Improving a minibinder against a fungal But2 domain protein

The target is a protein from Sordariomycetidae fungi, annotated as containing the C-terminal domain of the ubiquitin 3 binding protein But2.

Target sequence: MQFTTIVLSVLSAAAAVSAAPAQQQKRACEVKYPNALGFPINFHISKDATSNVPNDISFTIPANARGPCSLVYQFPVGTPITTTGNPALNIKALDGPATGSIVGTATFVADGQLHTINSFACRTTMGFELSIAGEAGSVNFSEVQGTGLWMTYNC

The starting design is a 73-residue minibinder with four helices.

Starting sequence: MTAREFIKKVMDEKYGDYLTEEQEEIYVEFFYQQYKEKKITLEEYKNYIAADELPDEIYLAFQKFRREYLKKR

The two are predicted to dock like this:
């Protein structure tokens, strides 16, 4: 299946009866999967009284990409996400004009929904640090295509 | 076989189907540097890969190394 997957339509309920492929939308954002993530495909983000272990994710975006470049996540229903404590995450920019700033927050849930963290002007390298936002917690999951985080562009 | 060849072989056997050649080379270079600096032994490295887990300080060093590596590209 391609990235042209039809998502929930904004179209009116009047189309509910039609079996049509339905939501003819401007499609398909291009998708870029990470070129760097946790270790080696797993995220182990944690924090406690004596340690703070953030995890990185980064993307290489084509030089001719049209903005915005949006950081998103989606975990299919049933995806294993193991958490302890407070699993809320801060997302910090590692490059670009917002370097060092928190540019978004997330709490990962396996709800099958696409969630947008934030949108940015596209840069050829886009790196982010995920860390536990509160005083203590952990989040563990595996990043593979279609599960986890990616970036969209050319929307 | 050399230490570097051993490090690559172990990485490739477990993660070769999940990593591009470029990604794998980053990991191999990092662990080879840790080995040369005597921060890990080859046996410890093999055990970390088998367990799919790194001690926190090694993981943080890996992230710093990867950040620098990717900036040069």
């Amino acid at each position: 299946m391609q990235f042209t997957t039809i998502v929930l339509s904004v179209l009116s309920a009047a189309a509910a009866v039609s079996a049509a492929p339905a939501q003819q939308q401007k499609r398909a954002c291009e998708v870029k999967y990470p070129n760097a993530l946790g270790f080696p495909i797993n995220f182990h983000i944690s924090k406690d009284a004596t340690s703070n272990v953030p995890n990185d994710i980064s993307f290489t975006i084509p030089a001719n990409a049209r903005g915005p470049c949006s950081l998103v996540y989606q975990f299919p229903v049933g995806t294993p996400i193991t958490t302890t404590g407070n699993p809320a995450l801060n997302i910090k920019a590692l490059d670009g004009p917002a370097t060092g700033s928190i540019v978004g927050t997330a709490t990962f849930v396996a709800d099958g929904q696409l969630h947008t963290i934030n949108s940015f002007a596209c840069r050829t390298t886009m790196g982010f640090e995920l860390s536990i936002a509160g005083e203590a917690g952990s989040v563990n999951f595996s990043e593979v295509q279609g599960t986890g985080l990616w970036m969209t562009y050319n929307c | 076989m050399t230490a570097r060849e051993f490090i690559k072989k172990v990485m490739d056997e477990k993660y070769g189907d999940y990593l591009t050649e470029e990604q794998e080379e980053i990991y191999v270079e990092f662990f080879y540097q840790q080995y040369k600096e005597k921060k890990i032994t080859l046996e410890e490295y093999k055990n970390y890969i088998a367990a799919d887990e790194l001690p926190d300080e090694i993981y943080l060093a890996f992230q710093k190394f990867r950040r620098e590596y990717l900036k040069k590209r």

The site centres on the target's loop from Pro34 to Ile41, together with nearby strand residues such as Asn42, His44, Val53, Asn55, Asp56 and Glu129. All structures and outcomes here are computed, and none has been checked by experiment. Each candidate is made from the best design so far and compared with it. Residues belong to the binder unless identified as the target's.

What does mutating isoleucine 26 to valine, in helix 2, do?

Result: The mutation is predicted to be beneficial and is kept. Neither side chain makes steady contact with the target, so the contacts do not explain the gain.

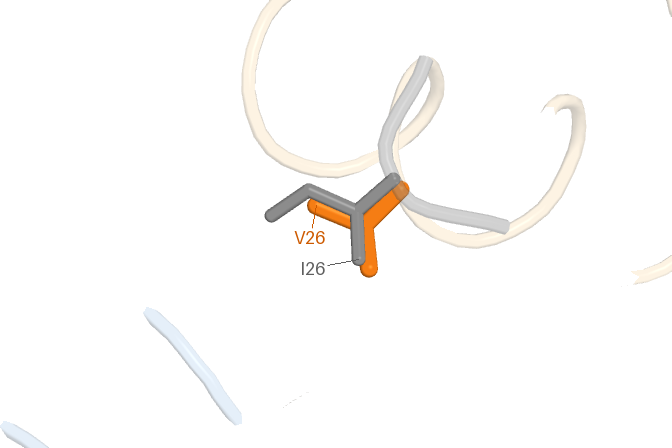
Isoleucine 26 to valine, with the old side chain gray and the new one orange; target residues, blue in these close-ups, are too distant to appear. Here and below, any dashes link polar atoms that lie close in one sampled model; only those that persist from model to model count as bonds in the text.

What happens on changing tyrosine 27 to glutamine, also in helix 2?

Result: This candidate comes out ahead in the prediction and is carried forward. Tyr27 packs on target Phe39 and Pro40 and hydrogen bonds to the backbone of target Leu37 and Pro40. Glutamine retains only the Pro40 interactions. Elsewhere, Glu22 gains a hydrogen bond and packing with target Asn35, and Gln23 meets target Leu37, while Asp52 loses its bond to target Asn42. A slimmer polar side chain may let helix 2 settle against the loop.

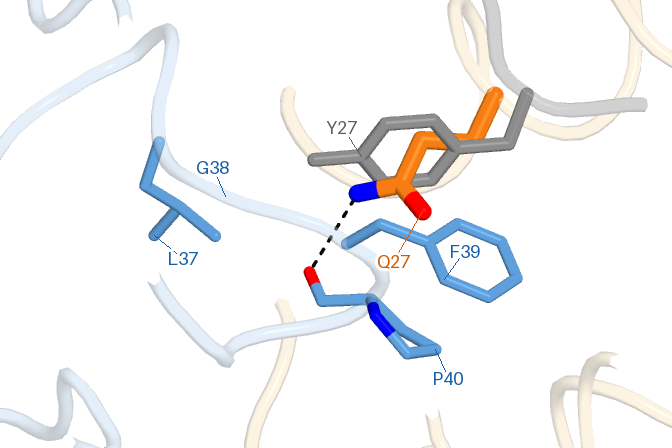
Tyrosine 27 to glutamine, beside target Leu37, Gly38, Phe39 and Pro40.

How does tyrosine 45 to phenylalanine, in helix 3, fare?

Result: It is predicted to be strongly deleterious and is dropped. Neither residue touches the target consistently. The missing hydroxyl might matter to the binder's own fold, but the interface offers no explanation.

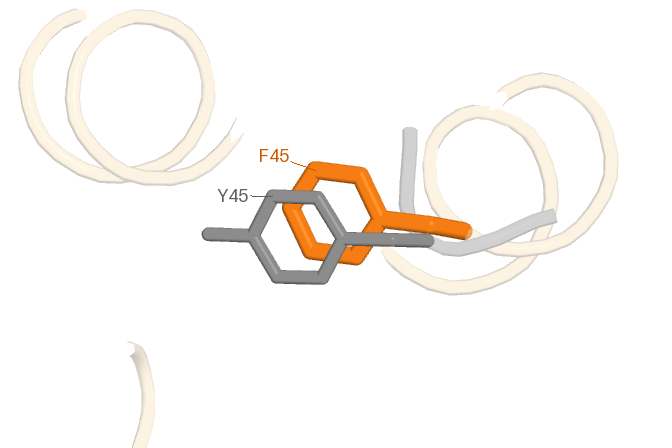
Tyrosine 45 to phenylalanine, with no target residue near enough to draw.

What is the effect of phenylalanine 62 to tryptophan, in helix 4?

Result: The candidate falls far behind in the prediction and is set aside. Phe62 grazes target Gly38 and Phe39, and tryptophan adds only a slight touch on target Leu37. Gln27 and Tyr59 find new contacts, but bonds from Glu22 to target Asn35 and from Gln63 to the target Asp56 backbone disappear, as does the packing of Asp56 on target Val53. The larger ring may shift how the binder sits.

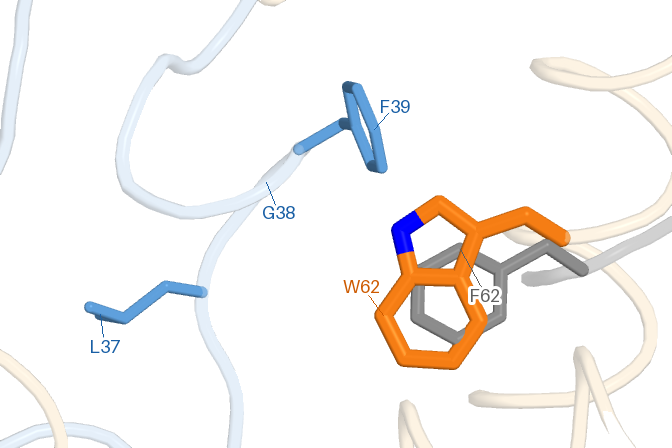
Phenylalanine 62 to tryptophan, near target Leu37, Gly38 and Phe39.

What about leucine 70 to asparagine, late in helix 4?

Result: This is predicted to impair binding severely, so leucine stays. Both residues merely brush target Asn35, Ala36 and Ser58, though Glu22 loses its hydrogen bond to target Asn35. Asparagine is more polar and a poorer helix former, which may matter more than the slight contacts suggest.

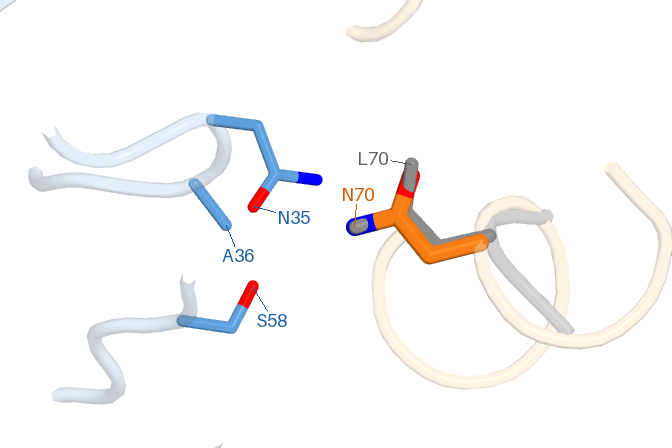
Leucine 70 to asparagine, near target Asn35, Ala36 and Ser58.

What follows from combining tyrosine 48 to leucine, glutamate 53 to glycine and arginine 66 to tyrosine?

Result: The combination is predicted to be highly deleterious and is discarded. No reliable bound arrangement emerges. Before the change, Tyr48 in helix 3 packs on target Phe39, and loop residue Glu53 skims target Phe39 and His44. Arg66 in helix 4 lies against target Ala36 and Leu37, bonding to the latter's backbone. Any of the mutations could be responsible.

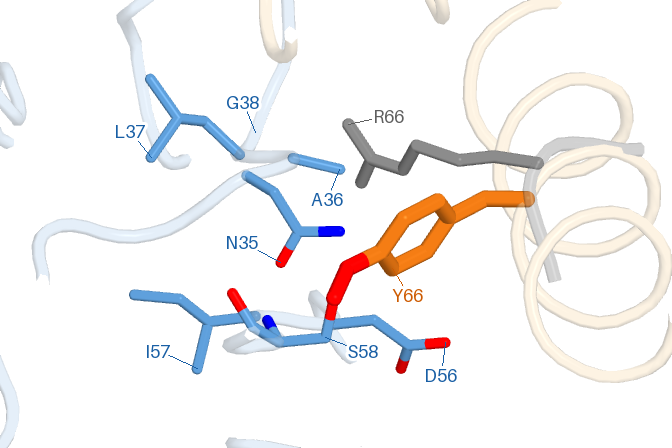
Arginine 66 to tyrosine, with target Asn35 to Gly38 and Asp56 to Ser58.

How do methionine 11 to phenylalanine, aspartate 52 to alanine and arginine 67 to lysine perform together?

Result: They come out far behind in the prediction and are not kept. The binder's placement becomes uncertain. Met11 in helix 1 has no steady target contact, and loop residue Asp52 only grazes the site. Arg67 in helix 4 forms salt bridges with target Asp56 and Glu129 and packs on target Leu94. Lysine keeps the charge but may bridge these acids less well, although this candidate cannot isolate that effect.

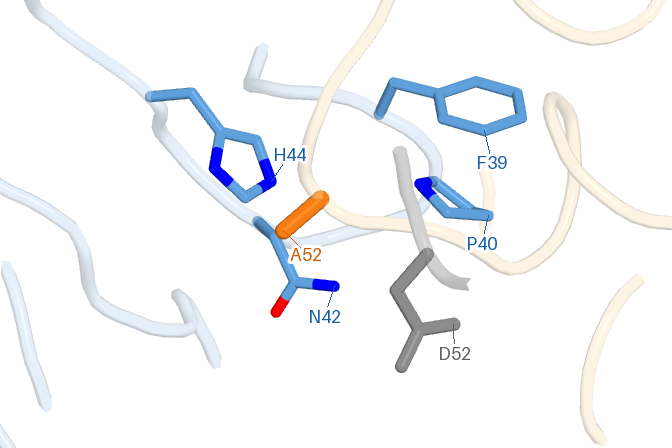
Aspartate 52 to alanine, overlaid on the earlier design's pose, near target Phe39, Pro40, Asn42 and His44.

What does glutamate 53 to lysine do in the loop before helix 4?

Result: It is predicted to improve binding and joins the best design so far. Glutamate hardly reaches target Phe39 and His44, whereas lysine packs on that histidine. Tyr59 loses its packing on target Val53. Lysine's long hydrocarbon stem plausibly suits the histidine ring, and the charge reversal may also contribute.

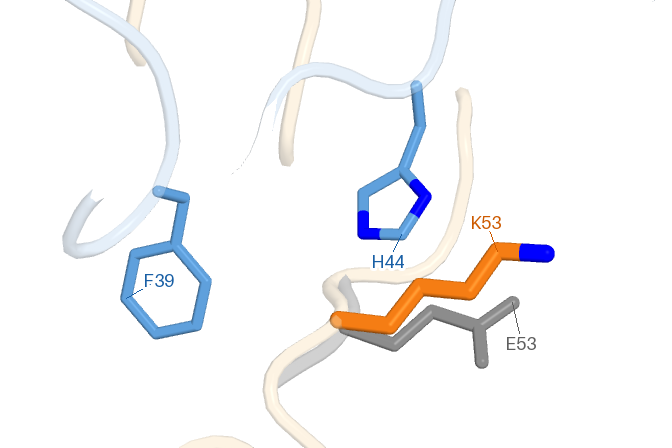
Glutamate 53 to lysine, beside target Phe39 and His44.

How does the design respond to leucine 70 to glutamate?

Result: The mutation is predicted to be very deleterious and is rejected. Glutamate turns leucine's glancing contact with target Ser58 into a hydrogen bond. However, Tyr18, Gln23 and Lys53 lose their packing on target Ile41, Asn35 and His44, respectively. Glutamate forms helices well, so the feature it shares with asparagine, the loss of a hydrophobic side chain, is the likelier problem.

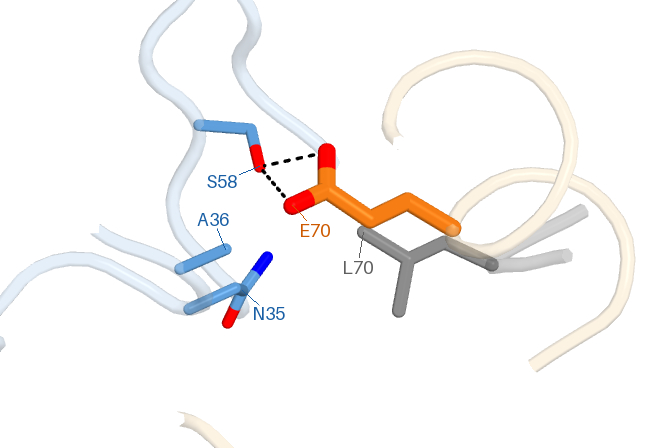
Leucine 70 to glutamate, near target Asn35, Ala36 and Ser58.

What happens with tyrosine 15 to valine, isoleucine 49 to glutamate and leucine 60 to histidine?

Result: This candidate lands far behind in the prediction and is abandoned. It has no dependable modelled pose. Tyr15 in helix 1 normally covers target Pro40 and Ile41, Ile49 in helix 3 meets target Phe39, and Leu60 in helix 4 meets target Val53. Smaller or more polar replacements probably serve these nonpolar surfaces poorly, but their separate effects are unknown.

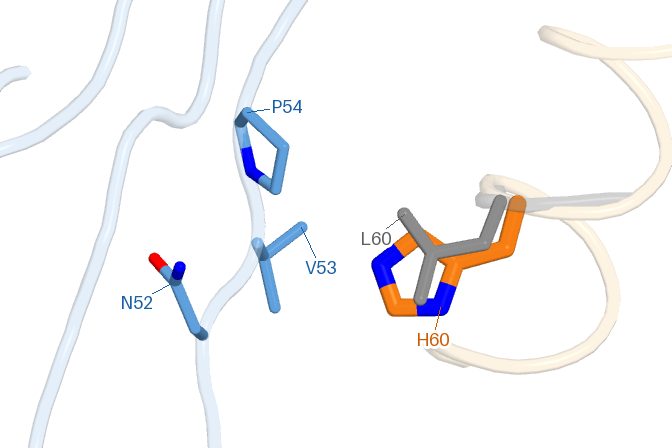
Leucine 60 to histidine, overlaid on the earlier design's pose, near target Asn52, Val53 and Pro54.

What is the joint effect of glutamine 27 to phenylalanine, tyrosine 48 to methionine and tyrosine 59 to phenylalanine?

Result: The set is predicted to impair binding and is left out. Phe27 packs on target Phe39 and Pro40 but cannot make glutamine's hydrogen bond to the latter's backbone. Met48 loses tyrosine's contact with target Phe39. In helix 4, Phe59 retains packing on target Phe39 and Asn55 and adds target Val53, but gives up the bond to that asparagine. Other contacts shift too, with Tyr15 and Leu19 leaving target Ile41. No single mutation can be blamed.

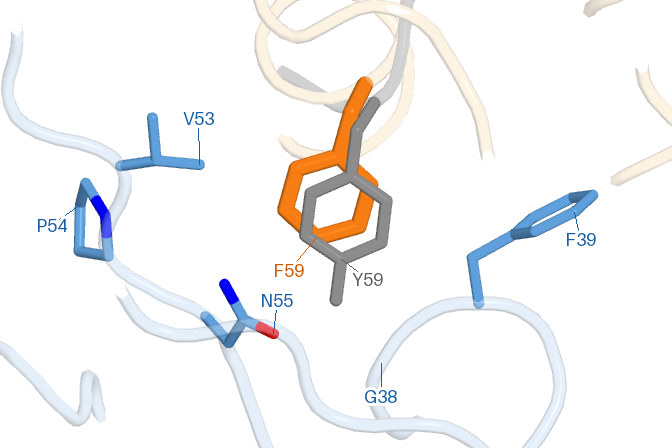
Tyrosine 59 to phenylalanine, with target Gly38, Phe39, Val53, Pro54 and Asn55.

How does glutamine 63 to asparagine, in helix 4, compare?

Result: It comes out behind in the prediction, and glutamine stays. Gln63 hydrogen bonds to the backbone of target Pro54 and Asp56 and packs on target Asn55 and Asp56. Asparagine keeps only the Pro54 bond and Asp56 packing. Gln27 gains a bond to the target Gly38 backbone, while Arg66 loses packing on target Leu37. Shorter reach seems costly in this setting.

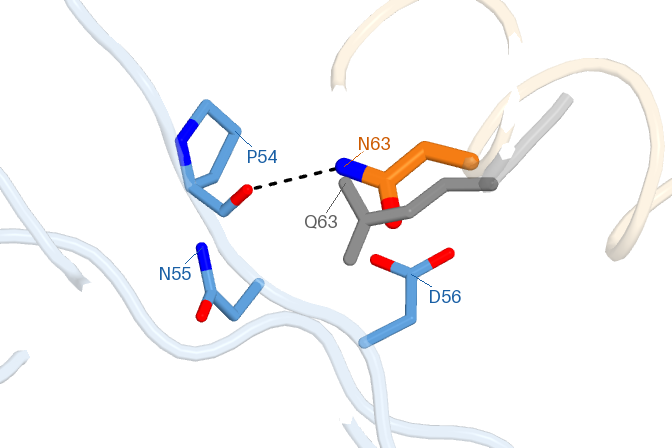
Glutamine 63 to asparagine, beside target Pro54, Asn55 and Asp56.

What if lysine 38 to glycine and aspartate 52 to glycine, both in loops, accompany glutamine 63 to asparagine?

Result: Together they are predicted to be beneficial, and all are carried forward. Position 38 has no steady target contact before or after. The backbone at position 52, already bonded to target His44, now also bonds to target Asn42, perhaps because glycine allows a closer approach. Asn63 retains only packing on target Asp56. Since it is unfavorable alone, one or both glycines presumably compensate.

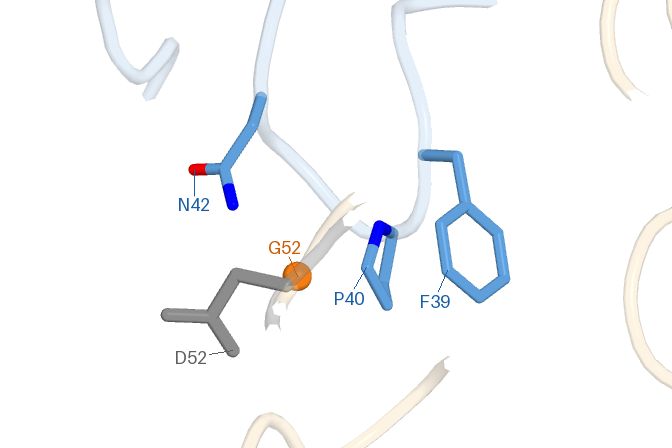
Aspartate 52 to glycine, near target Phe39, Pro40 and Asn42.

What does asparagine 47 to alanine, in helix 3, do?

Result: It is predicted to be essentially neutral and is not adopted. Neither residue steadily contacts the target, consistent with a position that matters little to the interface.

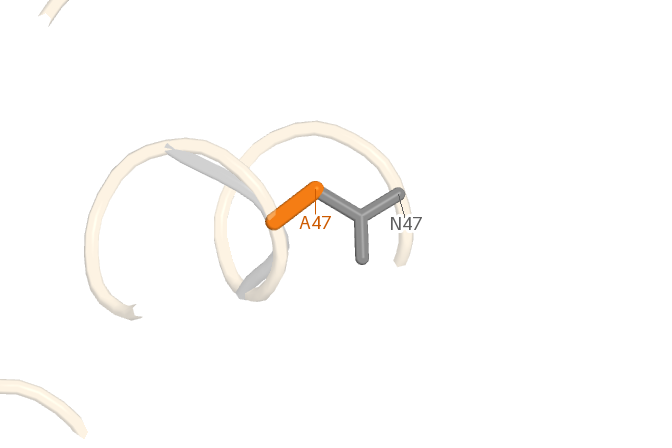
Asparagine 47 to alanine, with no target residue within drawing range.

How does arginine 66 to glutamine fare?

Result: The prediction puts it behind, so arginine remains. Glutamine preserves the packing on target Ala36 and the bond to the target Leu37 backbone, but no longer packs on that leucine. Asp56 and Tyr59 gain hydrogen bonds to target His44, while Gly52 and Lys53 lose their hold on it. Arginine's extra length may help it cover the target loop.

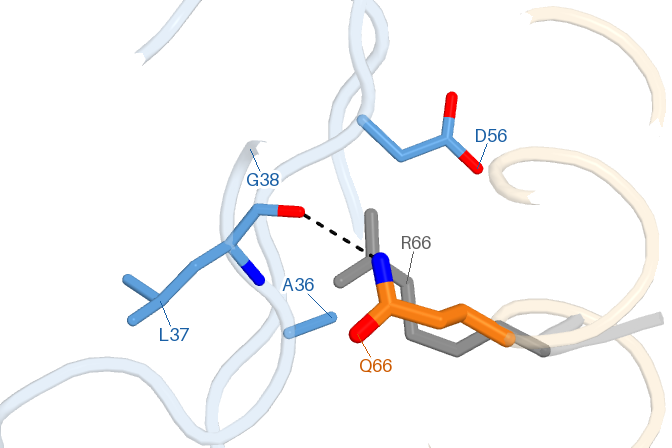
Arginine 66 to glutamine, with target Ala36, Leu37, Gly38 and Asp56.

What is the effect of tyrosine 59 to glutamine?

Result: This is predicted to improve binding and gives a new best design so far. Tyrosine packs on target Phe39 and Asn55, whereas glutamine packs on target Val53. Gln27 gains a bond to the target Gly38 backbone, and Arg67 takes up packing on target Asp56 as Asn63 loses it. A flexible side chain may fit here more easily than a ring.

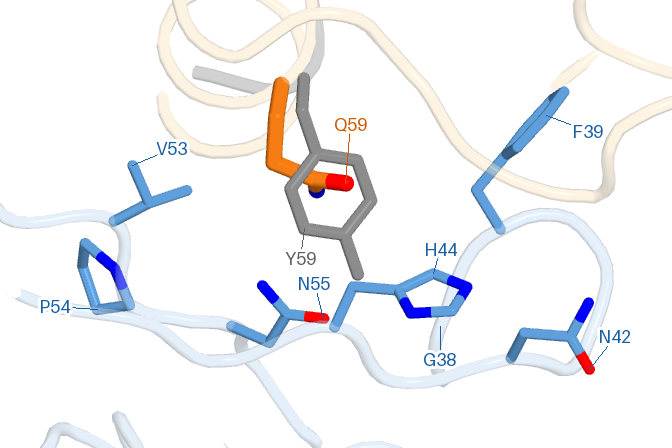
Tyrosine 59 to glutamine, among target Phe39, Asn42, His44, Val53 and Asn55.

What happens on changing glycine 52 to isoleucine?

Result: It is predicted to be severely deleterious, and glycine stays. The Gly52 backbone bonds to target Asn42 and His44, but with isoleucine no convincing complex is predicted. Aspartate is accommodated here earlier, so isoleucine's branched bulk may crowd the site or restrict the loop's shape.

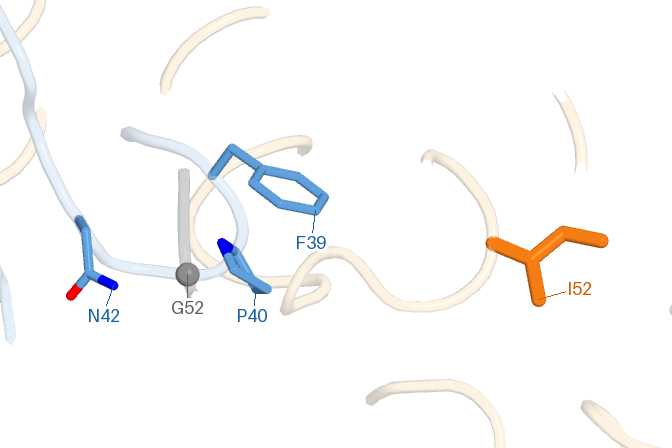
Glycine 52 to isoleucine, overlaid on the earlier design's pose, near target Phe39, Pro40 and Asn42.

And what about leucine 54 to tyrosine, in the same loop?

Result: The candidate trails far behind in the prediction and is dropped. Like leucine, tyrosine packs on target Phe39, and it adds a hydrogen bond to that residue's backbone. Met11 and Arg66 also gain contacts, but Tyr48 leaves target Phe39 and Arg67 stops packing on target Asp56. The larger ring may disturb the cluster around the phenylalanine.

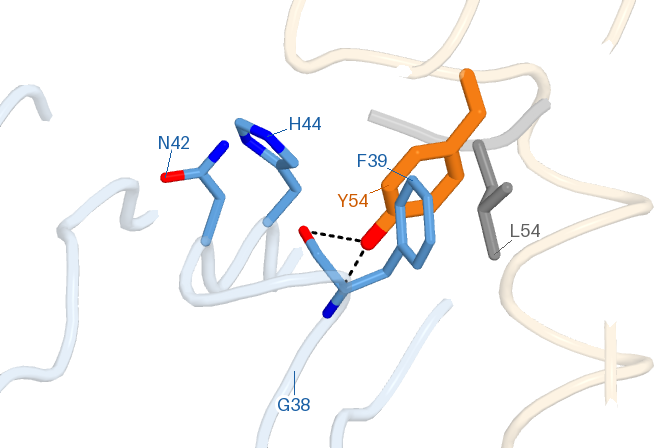
Leucine 54 to tyrosine, with target Gly38, Phe39, Asn42 and His44.

The best design overall comes out far ahead of the start in the prediction, with a confidently modelled interface. It carries isoleucine 26 to valine, tyrosine 27 to glutamine, lysine 38 to glycine, aspartate 52 to glycine, glutamate 53 to lysine, tyrosine 59 to glutamine and glutamine 63 to asparagine.

Final sequence: MTAREFIKKVMDEKYGDYLTEEQEEVQVEFFYQQYKEGKITLEEYKNYIAAGKLPDEIQLAFNKFRREYLKKR

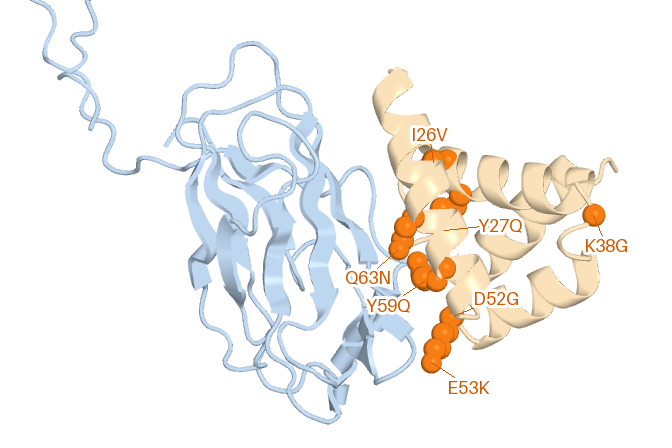
The final complex, with the target pale blue, the binder pale orange and side chains that differ from the start as orange spheres.

For this target, the predictions favor nonpolar cover over its central loop. Phe31, Tyr48, Ile49 and Leu54 surround target Phe39, while Tyr15, Tyr18 and Leu19 cover the patch at target Pro40 and Ile41. Flexible polar side chains suit the loop's hydrogen-bonding groups: Glu22 meets target Asn35, and Gln23, Gln27 and Arg66 bond to the loop's backbone. Several of these positions are never mutated alone, so their roles rest mainly on modelled contacts.

Along the strands, the predictions favor a close backbone approach at Gly52 to target Asn42 and His44, with lysine at 53 against the histidine. Gln59 and Leu60 pack on target Val53, and Arg67 supplies positive charge to target Asp56 and Glu129.

The predictions disfavor branched bulk at 52, larger rings at 54 and 62, a shorter side chain at 66 and polar replacements for Leu70. They also disfavor removing the Tyr45 hydroxyl, although that residue has no steady target contact. An added hydrogen bond, as at 54 or 70, does not make a better predicted design when the surrounding packing is lost.